Interviewer: What is the target?

Designer: An LpdD-like chaperone-like domain-containing protein from Methanosarcinaceae, possibly just one domain of it. The site spans its N-terminal strand and a helix near its C-terminus.

Interviewer: The target sequence is: MIQITRKVGRAELILDAKKLGNDYLLTLMGGKEHAGAVAVGVFDEKSQRASSSVISLPGHREEQIALQGARHVSKATRQTTVFIVGIHLDDITPEEIRDTISVSDEMVKSFITFYERSNNTVGEKK

The starting antibody Fv, numbered sequentially along each chain, is: VH: EVQLVESGGGVVQPGRSLRLSCAASGFTFSRYWMHWVRQAPGRGLEWVAVINNNGDKTHYVDSVKGRFTISRDNSKNTLYLQMNSLRAEDTAVYFCASLSTSIKEDRDYWGQGTLVTVSS VL: DIQMTQSPSSLSASVGDRVTITCRASQSVSKLLNWYQQKPGKAPNLLIFAANKLQSGVPSRFSGSGSGTEFTLTISSLQPEDFAAYYCLQFLEDPFTFGQGTRLEIK

Here is the predicted structure of the unmutated complex.
């Protein structure tokens, strides 16, 4: 299990990643923990493309983070990704919303970089 | 036997450039992310830079960004560090390495280091 | 950037002593931490990877523990060949960062 942490102003965002067999479960939480959006990313070997679908609670903006993150992780890993996003801050400002989206995207990219590094020695046993 | 052999170190004046090379053998170089790590005399280890297996992703410690460039030539099994605008604080032994970054594999490879001295 | 702080910076101990070296991270690195031993004039050698996994060929008197922000390297019964510098390294995120090191001197 991997955990990546970032501060965004008054908030702390925590991305957790773990394996479900060959697939991945990611959660991104900030402020009050909850399930704001749940996305599933899939990779199609024929087209070499990833796609994603999301289920979100009304009035939440986490669906964009979940949708994009799940797709990006599935593209990089070639596996199914379940991505749960729950970010809640009382009286959140438009600037905080923009920063949260930007930092969330960076955190997902950081996980992908970690995944890629961790696989650079797989199959090199000689 | 795995070997990493650094070369290109020496004494240079501030503001000048040096290019370090690291010749790799005994393993499939093109499958490993490669690193430079340096150590000032009498000081601790400092990670400097990394390049991924095919050379299209790089990262640097802030103190060298814009001055140093890591690169690789997989056809020659060679890692490079181009060091421009050298400063006295860049004085160190520079190690070429492939660091263990997997929770499954315990492989590290390190060279012997090459000394870079920046002084007037 | 994730800062790694080692303590102590140096220590002296006798053969047979139990020695503990601590490494603290400025934010969680999970278990993505390696411990290195470096003898004078040599490249570092990996002792412990992923916080608590012993590198092949490393004596069993070495052990690692911890997760998140606090990690320890323990030598259960110090031997004369353990005179060296010790470093932790986080490899969760770039830039990778070493602790400042611990110099261990054997009395």
């Amino acid at each position: 299990m991997i955990q990546i942490t970032r501060k965004v102003g008054r908030a702390e965002l925590i991305l957790d990643a773990k394996k479900l067999g060959n697939d991945y479960l990611l959660t991104l939480m900030g402020g009050k923990e909850h399930a704001g959006a749940v996305a599933v990313g899939v990779f199609d070997e024929k087209s070499q493309r990833a796609s994603s679908s999301v289920i979100s609670l009304p009035g939440h903006r986490e669906e964009q983070i979940a949708l994009q993150g799940a797709r990006h992780v599935s593209k990089a890993t070639r596996q199914t990704t379940v991505f749960i996003v729950g970010i809640h801050l009382d009286d959140i400002t438009p600037e905080e919303i923009r920063d949260t989206i930007s930092v969330s995207d960076e955190m997902v990219k950081s996980f992908i970089t970690f995944y890629e590094r961790s696989n650079n020695t797989v199959g090199e046993k000689k | 036997e795995v070997q990493l052999v650094e070369s290109g170190g020496g004494v240079v004046q501030p503001g000048r450039s040096l290019r370090l090379s690291c010749a790799a053998s005994g393993f499939t170089f093109s499958r490993y992310w490669m690193h430079w790590v340096r150590q000032a005399p009498g000081r601790g280890l400092e990670w400097v830079a990394v390049i991924n297996n095919n050379g299209d992703k790089t990262h640097y410690v802030d103190s060298v960004k814009g001055r140093f460039t890591i690169s690789r030539d997989n056809s020659k099994n060679t890692l490079y560090l181009q060091m421009n605008s050298l400063r006295a604080e860049d004085t160190a032994v520079y190690f070429c390495a492939s660091l263990s970054t997997s929770i499954k594999e315990d492989r590290d490879y390190w060279g012997q280091g090459t000394l870079v001295t920046v002084s007037s | 950037d994730i800062q790694m702080t080692q303590s102590p910076s140096s220590l002296s101990a006798s053969v047979g002593d139990r020695v503990t070296i601590t490494c603290r991270a400025s934010q969680s690195v999970s278990k993505l931490l390696n411990w290195y031993q470096q003898k004078p004039g040599k490249a570092p050698n990996l002792l412990i990877f992923a916080a608590n996994k012993l590198q092949s060929g490393v004596p069993s008197r070495f052990s690692g523990s911890g997760s998140g922000t606090e990690f320890t390297l323990t030598i259960s019964s110090l031997q004369p060949e353990d005179f060296a510098a010790y470093y932790c390294l986080q490899f969760l995120e770039d830039p990778f960062t070493f602790g400042q090191g611990t110099r261990l001197e054997i009395k």

What kind of evidence are we discussing?

Designer: Every structure and binding effect here is a computational prediction, not a measurement.

Interviewer: The starting design is our baseline. Its light-chain Glu93, in CDR-L3, forms a salt bridge with target Arg6 and a hydrogen bond with Ser110. Does p.Glu93Tyr help or harm binding?

Designer: It is predicted to harm it severely. No reliable pose emerges, but tyrosine lacks the negative charge that suits Arg6, a likely cause.

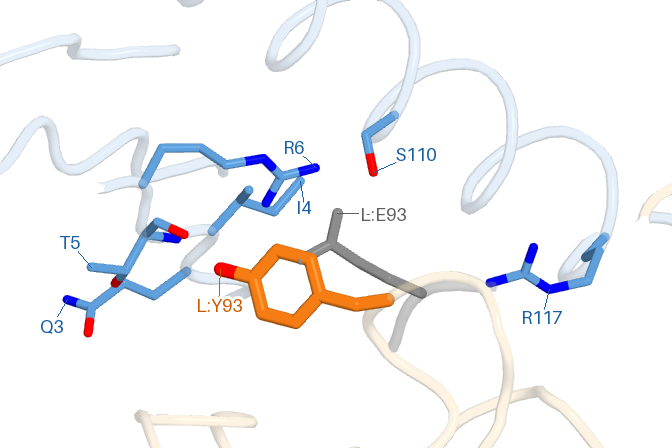
Light-chain p.Glu93Tyr laid onto the baseline pose near target Arg6 and Ser110, with the old side chain gray, the new orange and target residues blue. Dashes in these pictures mark polar contacts in a single prediction; the description keeps to bonds found in a majority of the models.

Interviewer: Next door, Asp94 pairs with target Arg117. Is light-chain p.Glu93Asp + p.Asp94Tyr stronger, weaker or unchanged?

Designer: Weaker, in the prediction. Asp93 keeps the Arg6 and Ser110 bonds, while Tyr94 gives up the salt bridge and rests against target Thr113. Heavy-chain Thr101 also loses hold of target Arg117 and Ser118. Neither mutation can be blamed alone.

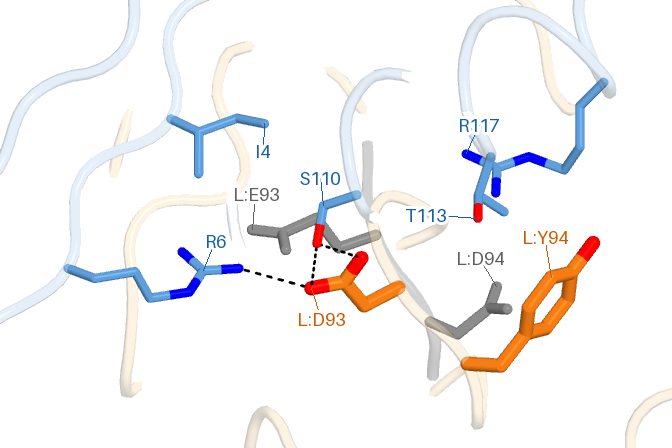
Light-chain p.Glu93Asp + p.Asp94Tyr near target Arg6, Ser110, Thr113 and Arg117.

Interviewer: Heavy-chain Tyr32 touches target Thr121, Trp33 covers Thr113, Glu116, Arg117 and Asn120, and Lys57 pairs with Glu116. Light-chain Phe96 contacts Arg117. Does heavy-chain p.Tyr32Ser + p.Trp33Asp + p.Lys57Arg with light-chain p.Phe96Leu improve recognition?

Designer: No, predicted recognition worsens, and the pose is uncertain. Losing so much aromatic surface may cost packing, though the effects can't be separated.

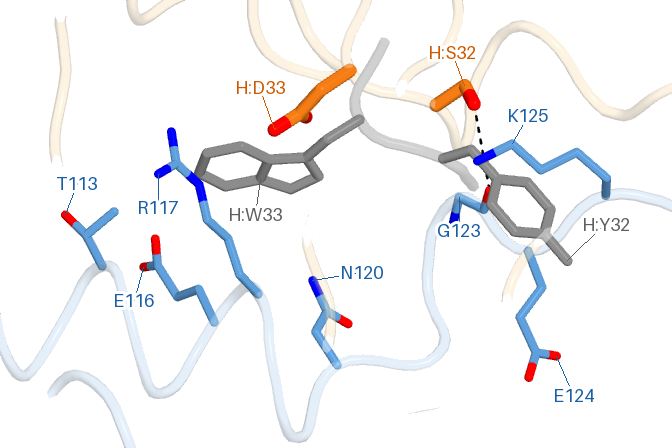
Heavy-chain p.Tyr32Ser + p.Trp33Asp near target Thr113, Glu116, Arg117 and Asn120.

Interviewer: Take that CDR-H1 tryptophan alone, lying against the target helix. Does heavy-chain p.Trp33Gln reduce affinity?

Designer: Yes, predicted affinity falls sharply, with no dependable pose. Glutamine, like aspartate, probably cannot replace a broad ring that spans neighboring helical turns.

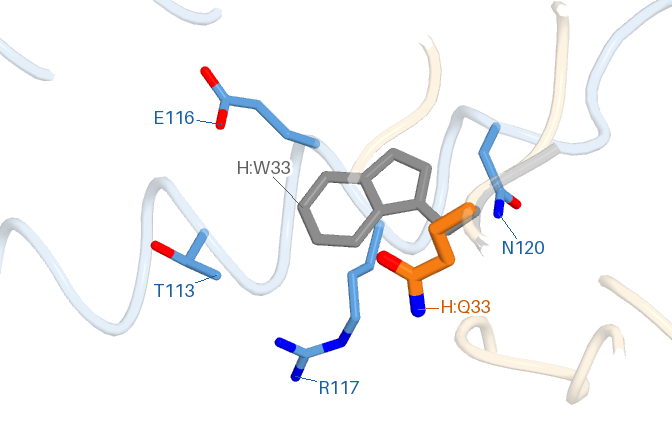
Heavy-chain p.Trp33Gln laid onto the baseline pose near target Thr113, Glu116, Arg117 and Asn120.

Interviewer: Heavy-chain Tyr32 touches target Thr121, while Thr101 in CDR-H3 hydrogen-bonds to Arg117's backbone and, through its own backbone, to Ser118. Which binds more strongly, p.Tyr32Arg + p.Thr101Val or the baseline?

Designer: The baseline, by prediction. Arg32 only grazes target Asn120, and Val101 packs against Arg117 without hydrogen bonds. The pose shifts, and light-chain Glu93 loses its Ser110 bond. Valine has threonine's shape without its hydroxyl, which may contribute.

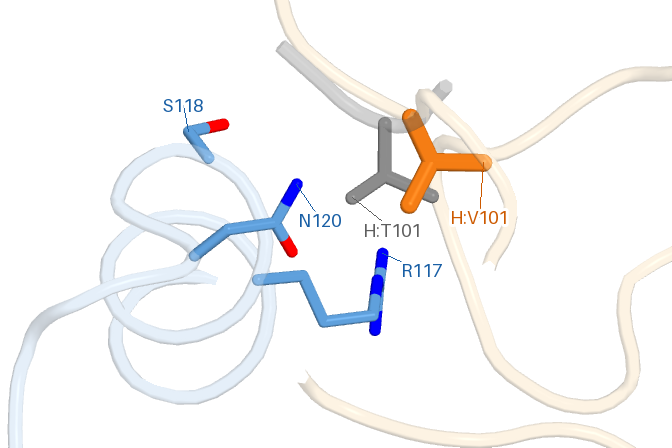
Heavy-chain p.Thr101Val near target Arg117, Ser118 and Asn120.

Interviewer: Heavy-chain Ser102 rests on target Ser118. Light-chain Leu92 contacts Ile4, and its backbone bonds to Arg117. Does heavy-chain p.Ser102Ala with light-chain p.Leu92Tyr help or hurt?

Designer: It is expected to hurt badly. Without a trustworthy pose, I can only suggest that tyrosine crowds the target strand or that the serine hydroxyl is missed.

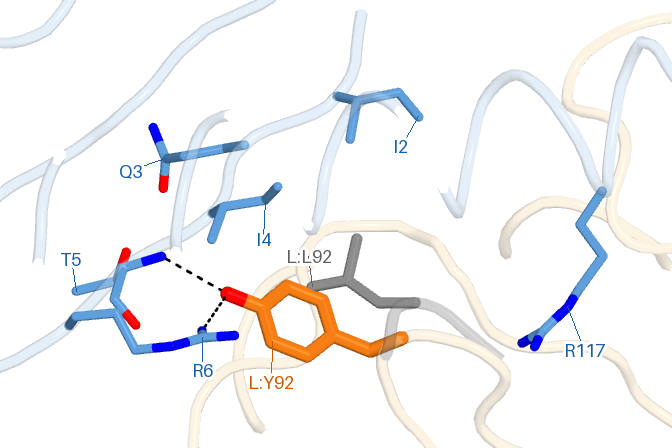
Light-chain p.Leu92Tyr near target Ile2, Ile4 and Arg117.

Interviewer: Light-chain Leu32 contacts target Ile2 and Phe114. Light-chain Phe91's backbone, Asp94 and heavy-chain Thr101 all engage Arg117. What does heavy-chain p.Thr101Ile with light-chain p.Leu32Ser + p.Phe91Val + p.Asp94Tyr do to binding?

Designer: The predicted harm is large, and the binder finds no convincing placement. Polar partners of Arg117 and a nonpolar contact change together, so no single cause stands out.

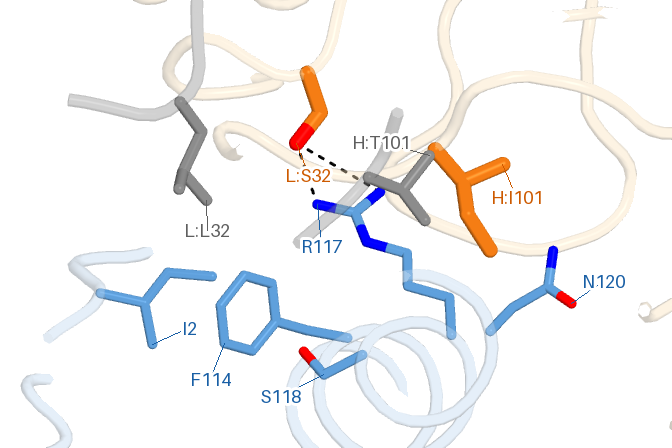
Heavy-chain p.Thr101Ile and light-chain p.Leu32Ser near target Ile2, Phe114, Arg117 and Ser118.

Interviewer: Light-chain Val29 has no lasting target contact, while Asp94 has its Arg117 salt bridge. Where does p.Val29Ile + p.Asp94Pro fall: stronger, weaker or unchanged?

Designer: Essentially no predicted change, so the baseline stays. Ile29 makes no lasting contact either, Pro94 just brushes Arg117, and heavy-chain Thr101 loses its bond to that residue's backbone. The salt bridge seems dispensable here, and the contacts don't explain why.

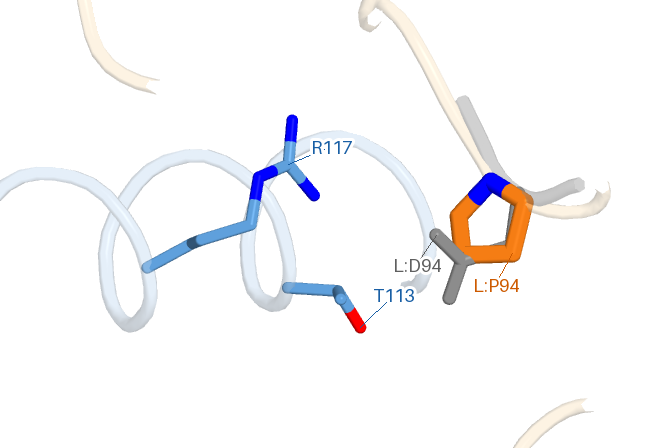
Light-chain p.Asp94Pro near target Thr113 and Arg117.

Interviewer: At that same partner of target Arg117, does light-chain p.Asp94Glu improve recognition?

Designer: Yes, modelled recognition improves, and this mutant becomes the baseline. Glu94 keeps the salt bridge, although heavy-chain Thr101 loses its hydrogen bonds to Arg117 and Ser118. The longer side chain may reach the arginine more comfortably, but the contacts alone show no gain.

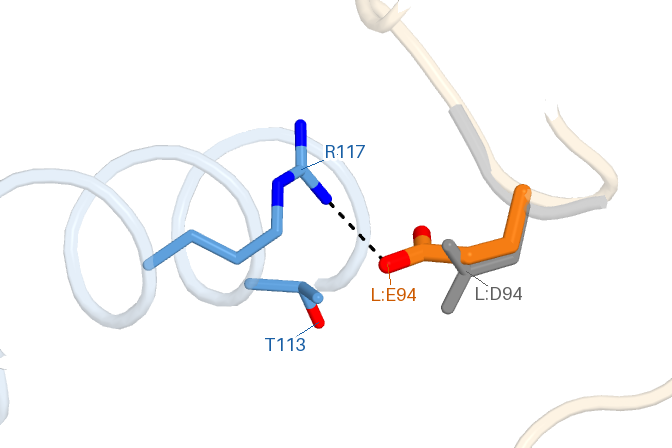
Light-chain p.Asp94Glu near target Thr113 and Arg117.

Interviewer: Heavy-chain Asn53 skims target Asn120, and Ser102 meets Ser118. Light-chain Leu92 now contacts Ile2 and Ile4, and Phe96 touches Arg117. Does heavy-chain p.Asn53Ser + p.Ser102Gly with light-chain p.Leu92Phe + p.Phe96Trp reduce affinity?

Designer: Yes, computed affinity drops steeply, and the pose is unreliable. Crowding by larger rings is plausible. However, both mutants with an aromatic at light-chain 92 also replace heavy-chain Ser102, so either position could be responsible.

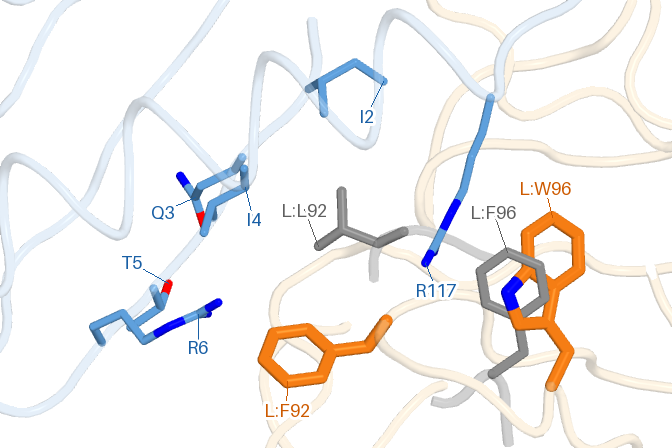
Light-chain p.Leu92Phe + p.Phe96Trp near target Ile2, Ile4 and Arg117.

Interviewer: Heavy-chain Ser102 sits against target Ser118, and light-chain Glu93 engages Ile4, Arg6 and Ser110. How does heavy-chain p.Ser102Ile with light-chain p.Glu93Leu rank against the baseline?

Designer: The baseline is predicted to bind far more strongly. The mutant has no credible pose. Leucine, like tyrosine, cannot pair with Arg6, though the bulkier Ile102 may share the blame.

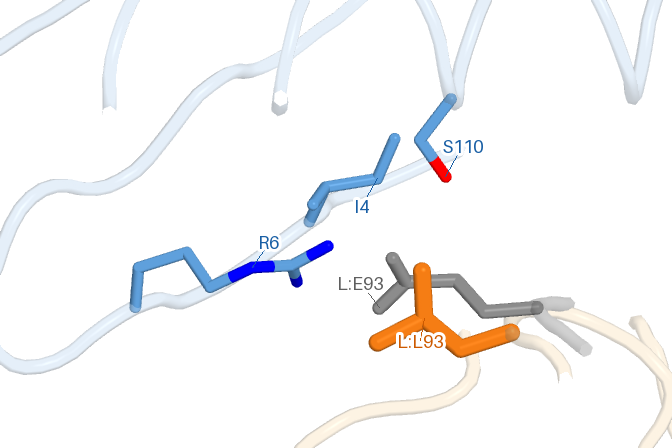
Light-chain p.Glu93Leu laid onto the baseline pose near target Ile4, Arg6 and Ser110.

Interviewer: Heavy-chain Glu105 grazes target Thr121. Light-chain Gln55 has no stable contact, Phe91 bonds to Arg117 through its backbone, and Phe96 lies against Arg117. Does heavy-chain p.Glu105Asp with light-chain p.Gln55Lys + p.Phe91Gly + p.Phe96Leu help or hurt?

Designer: It helps in the prediction, and all four mutations enter the baseline. Asp105 hydrogen-bonds to target Asn120, Lys55 stays out of contact, Gly91 keeps the backbone bond, and Leu96 hardly reaches Arg117. Heavy-chain Thr101 bonds to Arg117 and Ser118, and heavy-chain Tyr32 meets Asn120, while light-chain Leu92 leaves Ile4. Smaller side chains may let the loops settle around the helix, but the credit is shared.

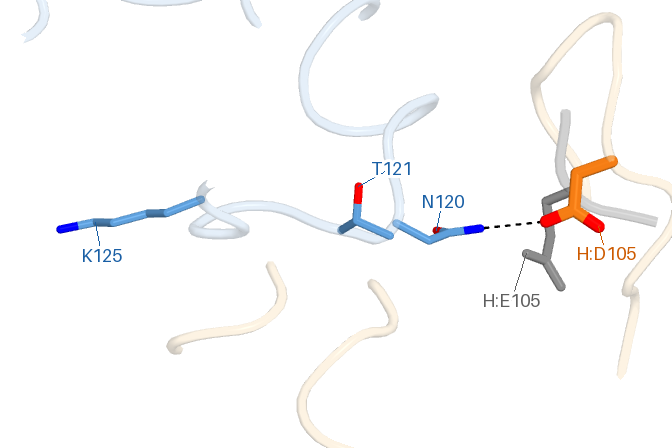
Heavy-chain p.Glu105Asp near target Asn120, Thr121 and Lys125.

Interviewer: Light-chain Asn52, in CDR-L2, makes no consistent target contact. Does p.Asn52Ser help or harm?

Designer: Neither, really, as modelled, so the baseline stands. Ser52 also stays clear of the target, which probably explains it, though heavy-chain Tyr32 loses its Asn120 contact.

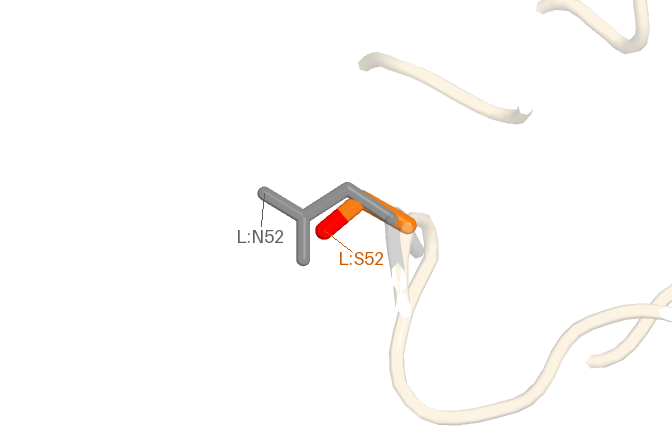
Light-chain p.Asn52Ser, with no target residue close enough to draw.

Interviewer: Heavy-chain Ile103 has no persistent contact, and light-chain Leu32 rests on target Phe114. Is heavy-chain p.Ile103Glu with light-chain p.Leu32Ala stronger, weaker or unchanged?

Designer: A stronger predicted binder, and both mutations are kept. Glu103 has no lasting contact, while Ala32 still reaches Phe114. Heavy-chain Thr101 and Ser102 gain hydrogen bonds to target Ser118, although heavy-chain Lys104 approaches the similarly charged target Lys19. CDR-H3 may be seating better, through either mutation or both.

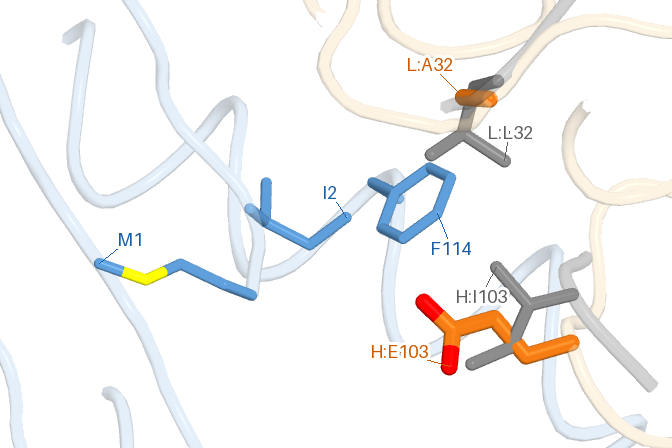
Light-chain p.Leu32Ala and heavy-chain p.Ile103Glu near target Met1, Ile2 and Phe114.

Interviewer: Light-chain Gln27, in CDR-L1, hydrogen-bonds to target Thr5's backbone. Does p.Gln27Tyr improve recognition?

Designer: No, predicted recognition is about the same, and the mutation isn't kept. Tyr27 packs against Thr5 instead. Heavy-chain Thr101 loses a Ser118 bond, but Lys104 is no longer close to target Lys19, so the changes may cancel.

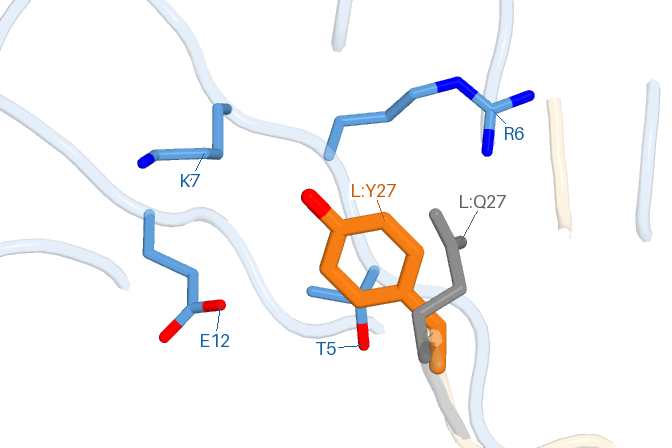
Light-chain p.Gln27Tyr near target Thr5, Arg6, Lys7 and Glu12.

Interviewer: Which design comes out best overall?

Designer: The one carrying heavy-chain p.Ile103Glu + p.Glu105Asp and light-chain p.Leu32Ala + p.Gln55Lys + p.Phe91Gly + p.Asp94Glu + p.Phe96Leu. It is predicted to bind far better than the start, with a confidently modelled interface.

Its sequence is: VH: EVQLVESGGGVVQPGRSLRLSCAASGFTFSRYWMHWVRQAPGRGLEWVAVINNNGDKTHYVDSVKGRFTISRDNSKNTLYLQMNSLRAEDTAVYFCASLSTSEKDDRDYWGQGTLVTVSS VL: DIQMTQSPSSLSASVGDRVTITCRASQSVSKALNWYQQKPGKAPNLLIFAANKLKSGVPSRFSGSGSGTEFTLTISSLQPEDFAAYYCLQGLEEPLTFGQGTRLEIK

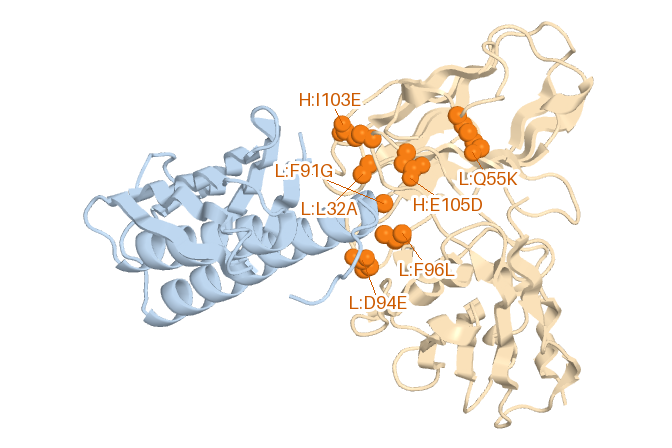
The final complex, with the target pale blue, the binder pale orange and side chains that differ from the start as orange spheres.

Interviewer: So what does this target want from a binder?

Designer: The predictions favor an acid at light-chain 93 for target Arg6 and Ser110, and heavy-chain Trp33 across the helix, with Lys57 paired to target Glu116. Target Arg117 is the hub, best served by glutamate at light-chain 94 and backbone bonds from 91 and 92. Small hydroxyl side chains at heavy-chain 101 and 102 suit Arg117 and Ser118. Modest nonpolar ones at light-chain 32 and 92 suit target Phe114 and Ile2, while light-chain 27 and 30 contact the target strand.

They argue most clearly against removing the charge at light-chain 93 or replacing heavy-chain Trp33 with a smaller polar residue. More tentatively, since these changes only appear in combinations, avoid aromatics at light-chain 92, tyrosine at light-chain 94, and losing the hydroxyls at heavy-chain 101 and 102.